User: The target is the Asp23/Gls24 family envelope stress response protein from an unclassified Veillonella.

Target sequence: MSDHLEIEITDAVILDVTARVLSSFDEIHSMSKRFFDGVVDGISQKLGQKSWPGMNVKHKRDTFGDAFIEINLYLRLYCGAHPLEVARQIQQQVRQDLRNMLDLYRVRVDVHIDGLERREPNHESS

Starting minibinder: NEPDIDENNPDYQRIYFYGPYEDENGEIRTRPVAVVFDEDEGLVYVYWYDYDTGKWYVDEYPEPQ

This is the structural model for those sequences.
């Protein structure tokens, strides 16, 4: 029966916290889906009805056998953003929130910037 | 040869994107770039792929303060 199911429930909580962090970044245009030969990591498919576009969680072990979490984020950013600074801020905020809310300390956040999008002109002051 | 980034090191935070470059014909194209932060050493590694050689290259920088 299933330790596997318990892992999937925990992953949903990790993804929820991460999604809330991403919602605070105005520089993000959209989340991207990954496209690999029609195969999606089994974790995202096993999270049931809730969808996490552009996000996955992997459970890995370091060279000493100690477990850690890898989170992959696939983003499209607006042009004019500073993409490396934004991605770095996302990494730091996600790690901080997972530590603070879920007591998860061993987290690596990898950010994939799959494209840039134009903003529409701002009409507030014209 | 893909970058030899330690996949099992939780301390390395990684950013992937396609960066612009000018090829030998003067055309602007994009290429895969990976930026890896080594927080323990305060270093940033910038990996980039060269379509002409088929190889990845790396430059090392101090992390900005």
């Amino acid at each position: 029966m299933s330790d596997h199911l318990e892992i999937e429930i925990t992953d949903a909580v990790i993804l929820d916290v991460t999604a809330r962090v991403l919602s605070s970044f105005d520089e993000i245009h959209s989340m991207s889906k990954r496209f690999f030969d029609g195969v999606v990591d089994g974790i995202s498919q096993k999270l049931g009805q809730k969808s996490w576009p552009g996000m996955n969680v992997k459970h890995k072990r370091d060279t000493f056998g100690d477990a850690f979490i890898e989170i992959n984020l696939y983003l499209r950013l607006y042009c004019g953003a500073h993409p490396l600074e934004v991605a770095r801020q996302i990494q730091q905020q996600v790690r901080q929130d997972l530590r603070n809310m879920l007591d998860l300390y061993r987290v690596r956040v990898d950010v994939h910037i799959d494209g840039l999008e134009r903003r529409e002109p701002n009409h507030e002051s014209s | 040869n893909e970058p030899d980034i330690d996949e099992n090191n939780p301390d390395y935070q990684r950013i992937y994107f396609y960066g612009p470059y000018e090829d030998e014909n003067g055309e602007i194209r994009t290429r895969p770039v990976a930026v890896v932060f080594d927080e323990d050493e305060g270093l940033v590694y910038v990996y980039w792929y060269d379509y002409d050689t088929g190889k990845w290259y790396v430059d090392e920088y101090p992390e900005p303060q």

Expert: Every structure and outcome here comes from computation rather than measurement.

User: Claim: the p.Tyr16Gly mutant and the starting design bind about equally. True or false?

Expert: Tyr16, in the binder's first strand, rests against target His112 and pairs its backbone with Val111 and Ile113. The claim is true as predicted, so the starting design remains the incumbent. Glycine gives up the His112 contact but keeps the backbone hydrogen bonds, which suggests that strand pairing matters more here than the ring.

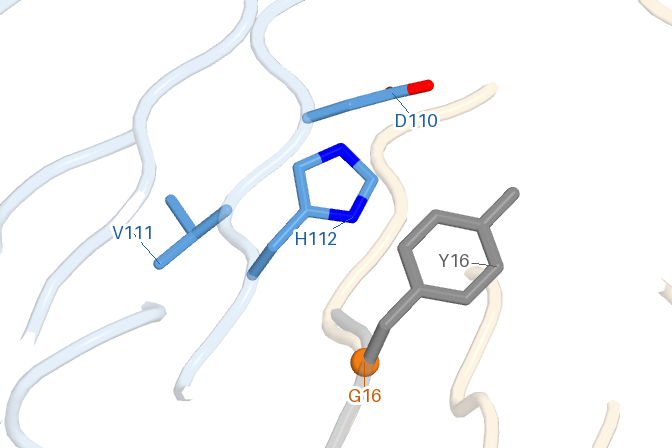
The p.Tyr16Gly site, with the old side chain gray, the new residue orange, and target Asp110, Val111 and His112 blue. Each close-up shows one of several predicted models, with close polar atoms joined by dashes; the text goes by what most predictions agree on, which may be fewer bonds.

User: Does p.Ile15Tyr weaken or strengthen the binder's grip?

Expert: Ile15, also in the first strand, nestles against Leu84, Ala87 and Gln91 on a target helix. The substitution greatly weakens the predicted grip. The mutant has no reliable docking position, so its contacts are unknown. A long ring with a polar tip probably cannot fit where the compact isoleucine sits.

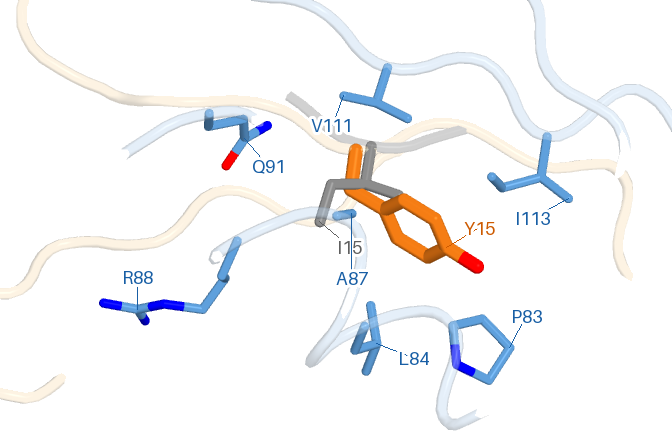
Substitution p.Ile15Tyr beside target Leu84, Ala87, Arg88 and Gln91.

User: How does p.Gln13Ile affect recognition of the target?

Expert: The binder's first-strand Gln13 lies against target Arg95 and Arg108 and hydrogen-bonds to the backbone of Val109. Predicted recognition suffers badly, and no trustworthy complex emerges. An isoleucine side chain cannot form hydrogen bonds, so the likely cost is the loss of the amide's link to the target backbone.

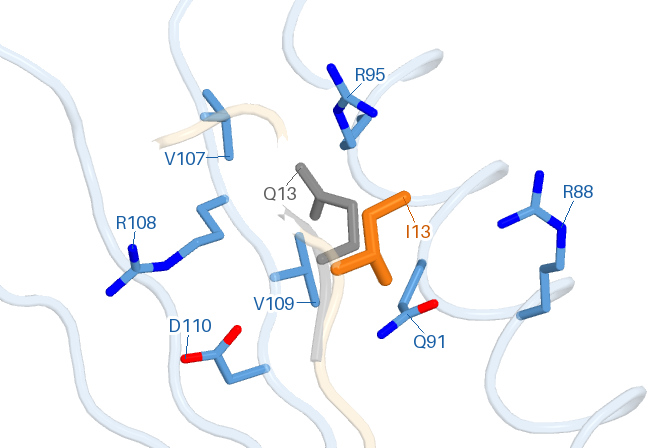
Substitution p.Gln13Ile with target Arg95, Arg108 and Val109.

User: Pick the word for the p.Asn8Tyr mutant's binding: stronger or weaker?

Expert: Asn8, in a binder loop, touches target Asp62. Binding is predicted to be weaker. Tyrosine still touches Asp62, and binder Tyr18 even gains a backbone hydrogen bond with target Ile113, so the contacts do not explain the decline.

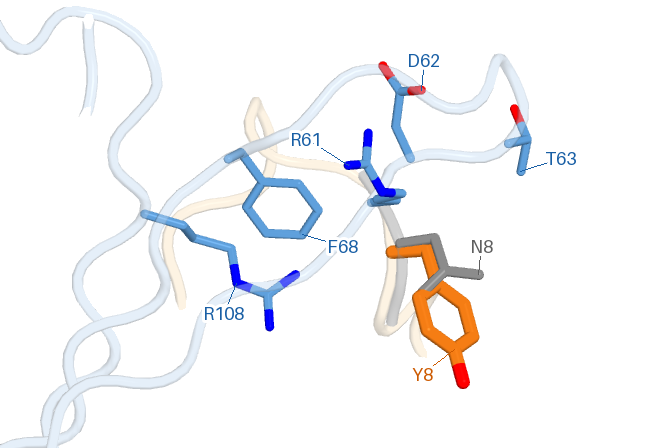
Substitution p.Asn8Tyr near target Arg61, Asp62 and Thr63.

User: What's the verdict on p.Phe37Lys?

Expert: Phe37, in the binder's second strand, leans on Arg88 of the target helix. The verdict is unfavourable, with far weaker predicted binding and no dependable placement of the binder. An aromatic face can lie comfortably against arginine, whereas lysine removes that surface and presumably adds repulsion between positive charges.

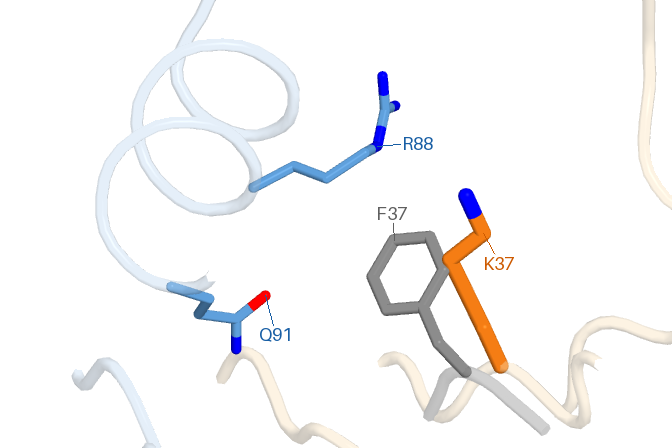
Substitution p.Phe37Lys beside target Arg88 and Gln91.

User: Does p.Phe37Arg favour binding or disfavour it?

Expert: This replaces the same binder ring that meets target Arg88, and the prediction disfavours it, though less severely than lysine. The bound arrangement is again uncertain. Arginine also brings a positive charge, but its flat guanidinium group may be a somewhat better stand-in for a ring.

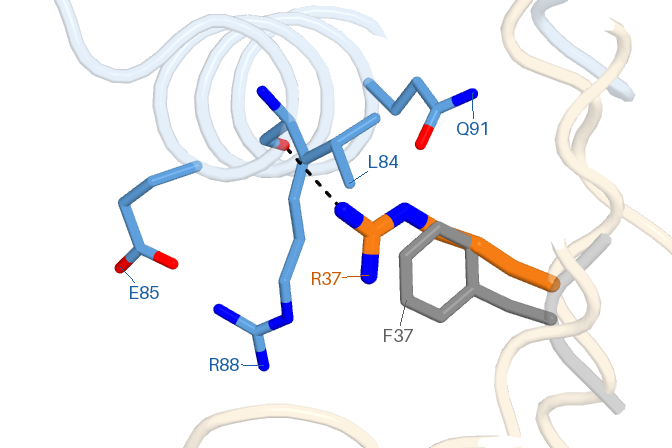
Substitution p.Phe37Arg with target Leu84, Glu85, Arg88 and Gln91.

User: Claim: the p.Ile15Arg mutant and the incumbent bind about equally. True or false?

Expert: Binder Ile15 fills the space by target Leu84, Ala87 and Gln91. The claim is false, as the mutant is predicted to bind far worse. It finds no convincing position on the target, plausibly because a long, charged side chain is costly to bury against this largely nonpolar patch.

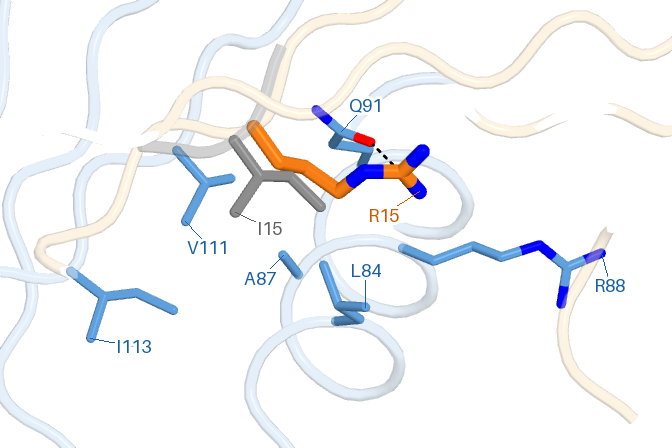
Substitution p.Ile15Arg among target Leu84, Ala87, Arg88 and Gln91.

User: Does p.Ile15Lys loosen or tighten the grip?

Expert: The binder again gives up the isoleucine that touches target Leu84, Ala87 and Gln91. The computed grip loosens sharply, and no contacts can be assigned with confidence. Lysine is slimmer than arginine, but it would probably still have to shed water from its charged tip, with target Arg88 nearby.

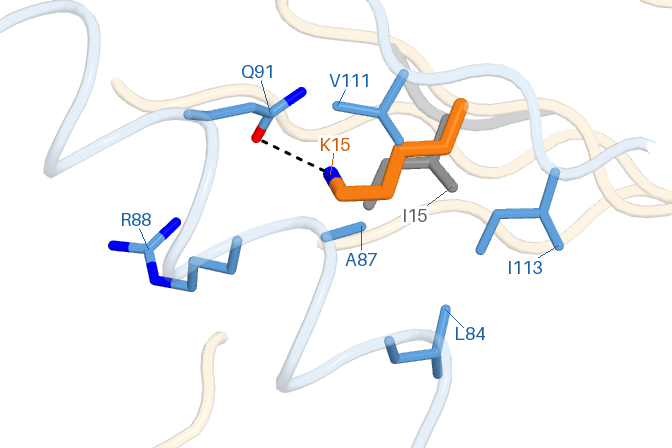
Substitution p.Ile15Lys facing target Leu84, Ala87 and Gln91.

User: What does p.Ile15Trp do to recognition?

Expert: Here a large hydrophobic ring replaces the binder isoleucine lying against target Leu84, Ala87 and Gln91. Modelled recognition suffers greatly, with no settled binding mode. Hydrophobicity alone seems insufficient: together with tyrosine, arginine and lysine, this result points to a site that needs a side chain both compact and nonpolar.

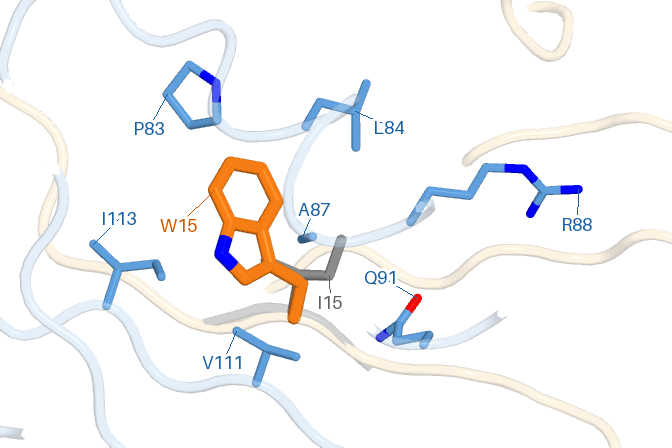
Substitution p.Ile15Trp with target Pro83, Leu84, Ala87 and Gln91.

User: Stronger or weaker: which describes binding with p.Arg14Tyr?

Expert: The binder's first-strand Arg14 forms salt bridges with target Glu70 and Asp110 but sits near the like charges of Lys60 and Arg108. Its backbone bonds to Gln91, Asp110 and Val111. Neither word fits, since predicted binding is about equal, and the incumbent stays. Tyrosine keeps those backbone bonds and lies against target Arg108 and Asp110. Added packing and reduced repulsion may offset the lost salt bridges.

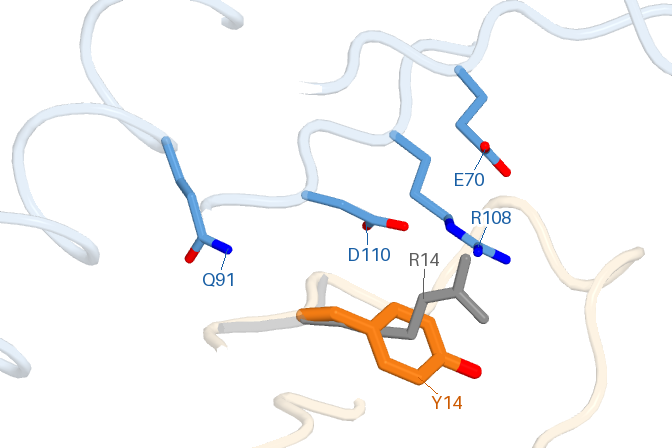
Substitution p.Arg14Tyr beside target Glu70, Gln91, Arg108 and Asp110.

User: What's the verdict on p.Phe37Gln?

Expert: Binder Phe37 offers its ring to target Arg88. The verdict is unfavourable, with weaker binding expected and the docking left unresolved. Glutamine is uncharged, so repulsion cannot be the whole story at this position. Losing the broad nonpolar ring probably hurts in itself.

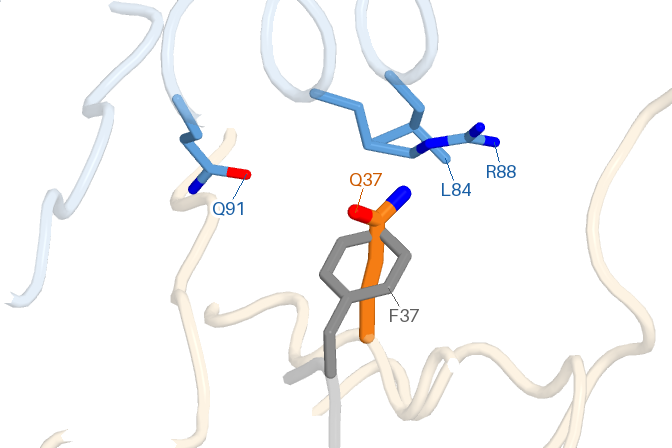
Substitution p.Phe37Gln near target Leu84, Arg88 and Gln91.

User: Is binding favoured or disfavoured by p.Tyr16His?

Expert: Binder Tyr16 contacts target His112 while pairing with Val111 and Ile113. Binding is disfavoured in the prediction. Histidine keeps all those contacts, and binder Gln13 adds a hydrogen bond to the backbone of target Val107. The contacts offer no explanation, and since glycine is tolerated, simply losing tyrosine is an unlikely cause.

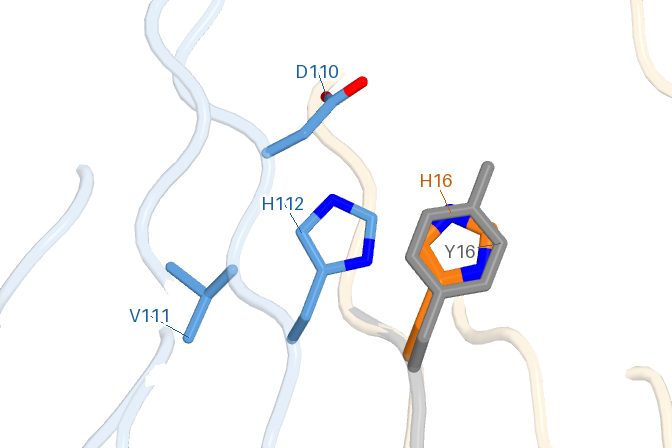
Substitution p.Tyr16His alongside target Asp110, Val111 and His112.

User: Claim: the p.Phe37Asn mutant binds about as well as the incumbent. True or false?

Expert: The contact at stake is again binder Phe37 against target Arg88. The claim is false, because computed binding is worse. The mutant cannot be placed reliably, and short, polar asparagine seems unable to replace the ring's packing surface.

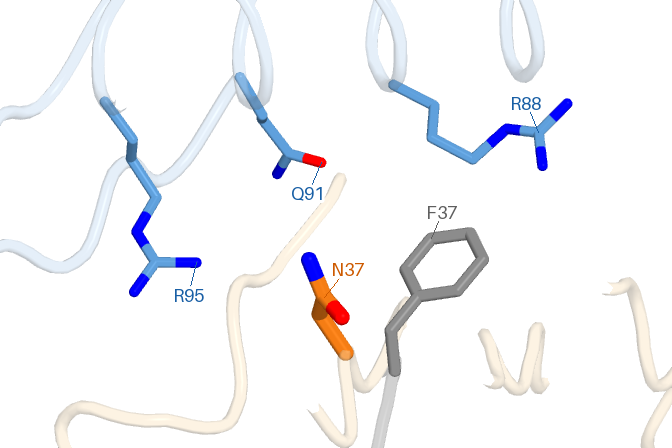
Substitution p.Phe37Asn with target Arg88, Gln91 and Arg95.

User: Does p.Asp11Phe weaken or strengthen the hold on the target?

Expert: Asp11 sits in a binder loop and has no lasting contact with the target. The substitution strengthens the predicted hold, and this mutant becomes the incumbent. Phenylalanine makes no consistent contact either, so direct interactions do not account for the gain. A change in the loop's preferred shape is possible, but speculative.

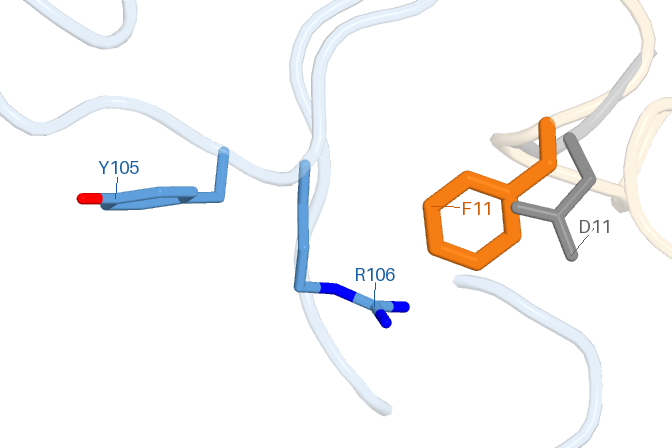
Substitution p.Asp11Phe with target Tyr105 and Arg106.

User: With Phe11 carried forward, how does p.Arg14Ile affect recognition?

Expert: In this incumbent, binder Arg14 touches target Asp110, sits near the positive Arg108 and makes backbone bonds to Gln91, Asp110 and Val111, without its earlier salt bridges. Predicted recognition improves greatly, making this mutant the new incumbent. Isoleucine keeps the backbone bonds and fits against both Arg108 and Asp110. The binder's nearby loop also changes contacts: Asp6, Glu7 and Pro10 gain interactions with target Arg108, Lys60 and Arg106 respectively, while Glu7 loses a salt bridge to Arg108 and Asn8 leaves Asp62.

Relief of repulsion probably helps, but tyrosine also removes the charge and brings no gain, albeit in the starting design. Isoleucine's branched shape, well suited to strands, may make the difference.

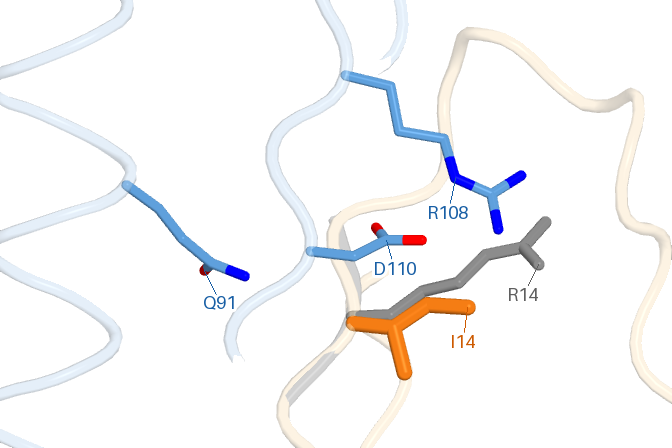
Substitution p.Arg14Ile beside target Gln91, Arg108 and Asp110.

User: Pick the word for binding after p.Ile14Pro: stronger or weaker?

Expert: The incumbent's Ile14 rests on target Arg108 and Asp110, with backbone bonds to Gln91, Asp110 and Val111. The prediction is weaker. Proline still touches Asp110 and pairs with Val111, but loses the Arg108 packing and the bonds to Gln91 and Asp110. Its lack of a backbone amide hydrogen likely contributes, and new bonds from binder Tyr12 and Gln13 apparently cannot compensate.

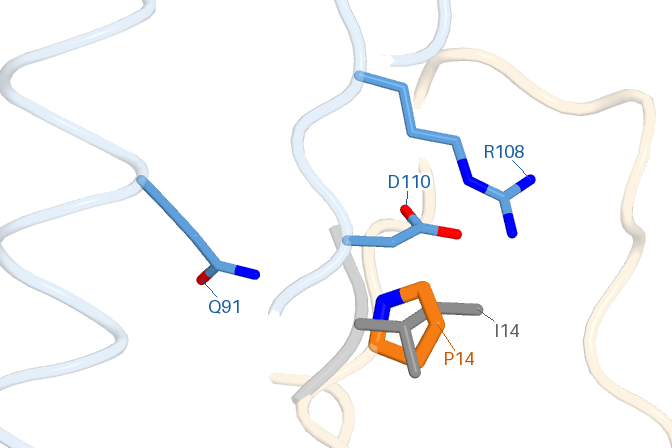
Substitution p.Ile14Pro with target Gln91, Arg108 and Asp110.

User: What's the verdict on p.Val35Glu?

Expert: Val35, in the binder's second strand, sits against target Leu84. The verdict is unfavourable, with much weaker modelled binding. Glutamate only grazes Leu84, and binder Glu39 and Glu63 both lose their salt bridges to target Arg88, although binder Phe17 gains contact with target Leu116. A charge beside this hydrophobic patch probably unsettles the packing along the helix.

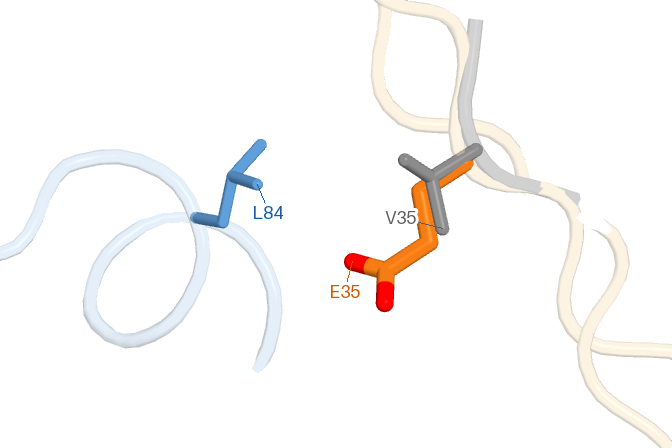
Substitution p.Val35Glu next to target Leu84.

User: Which design comes out best overall?

Expert: It is p.Asp11Phe/p.Arg14Ile, which has a confidently modelled interface and is predicted to bind far better than the starting design.

Final sequence: NEPDIDENNPFYQIIYFYGPYEDENGEIRTRPVAVVFDEDEGLVYVYWYDYDTGKWYVDEYPEPQ

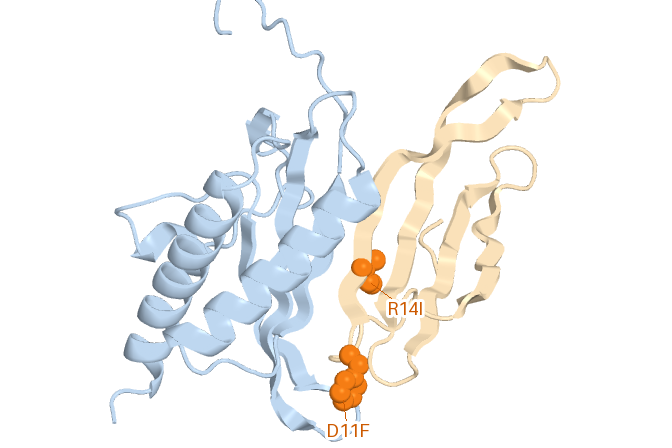
The whole final complex, with the target pale blue, the binder pale orange and the p.Asp11Phe/p.Arg14Ile side chains as orange spheres.

User: What does this target want from a binder?

Expert: The predictions favour a binder strand that pairs with target Val111 and Ile113 through the backbone of positions 14 and 16. Along that strand, they favour glutamine at 13 to reach the target backbone, isoleucine at 14 against target Arg108 and Asp110, and compact, nonpolar isoleucine at 15 against the helix. Position 16 accepts tyrosine or glycine. In the preceding loop, phenylalanine is preferred to aspartate at 11, for reasons that remain unclear.

Facing the helix, the preference is for a small hydrophobic residue at binder position 35 against target Leu84, and an aromatic ring at 37 against Arg88. Binder Phe17 also covers target Leu84 and Ile113, Glu39 pairs with Arg88 and Arg95, and Glu63 with Arg88, though no mutant tests these three.

The predictions argue most strongly against large rings or positive charges at binder position 15, isoleucine at 13, glutamate at 35 and lysine at 37. They also advise against arginine, glutamine or asparagine at 37, proline at 14, histidine at 16 and tyrosine at 8.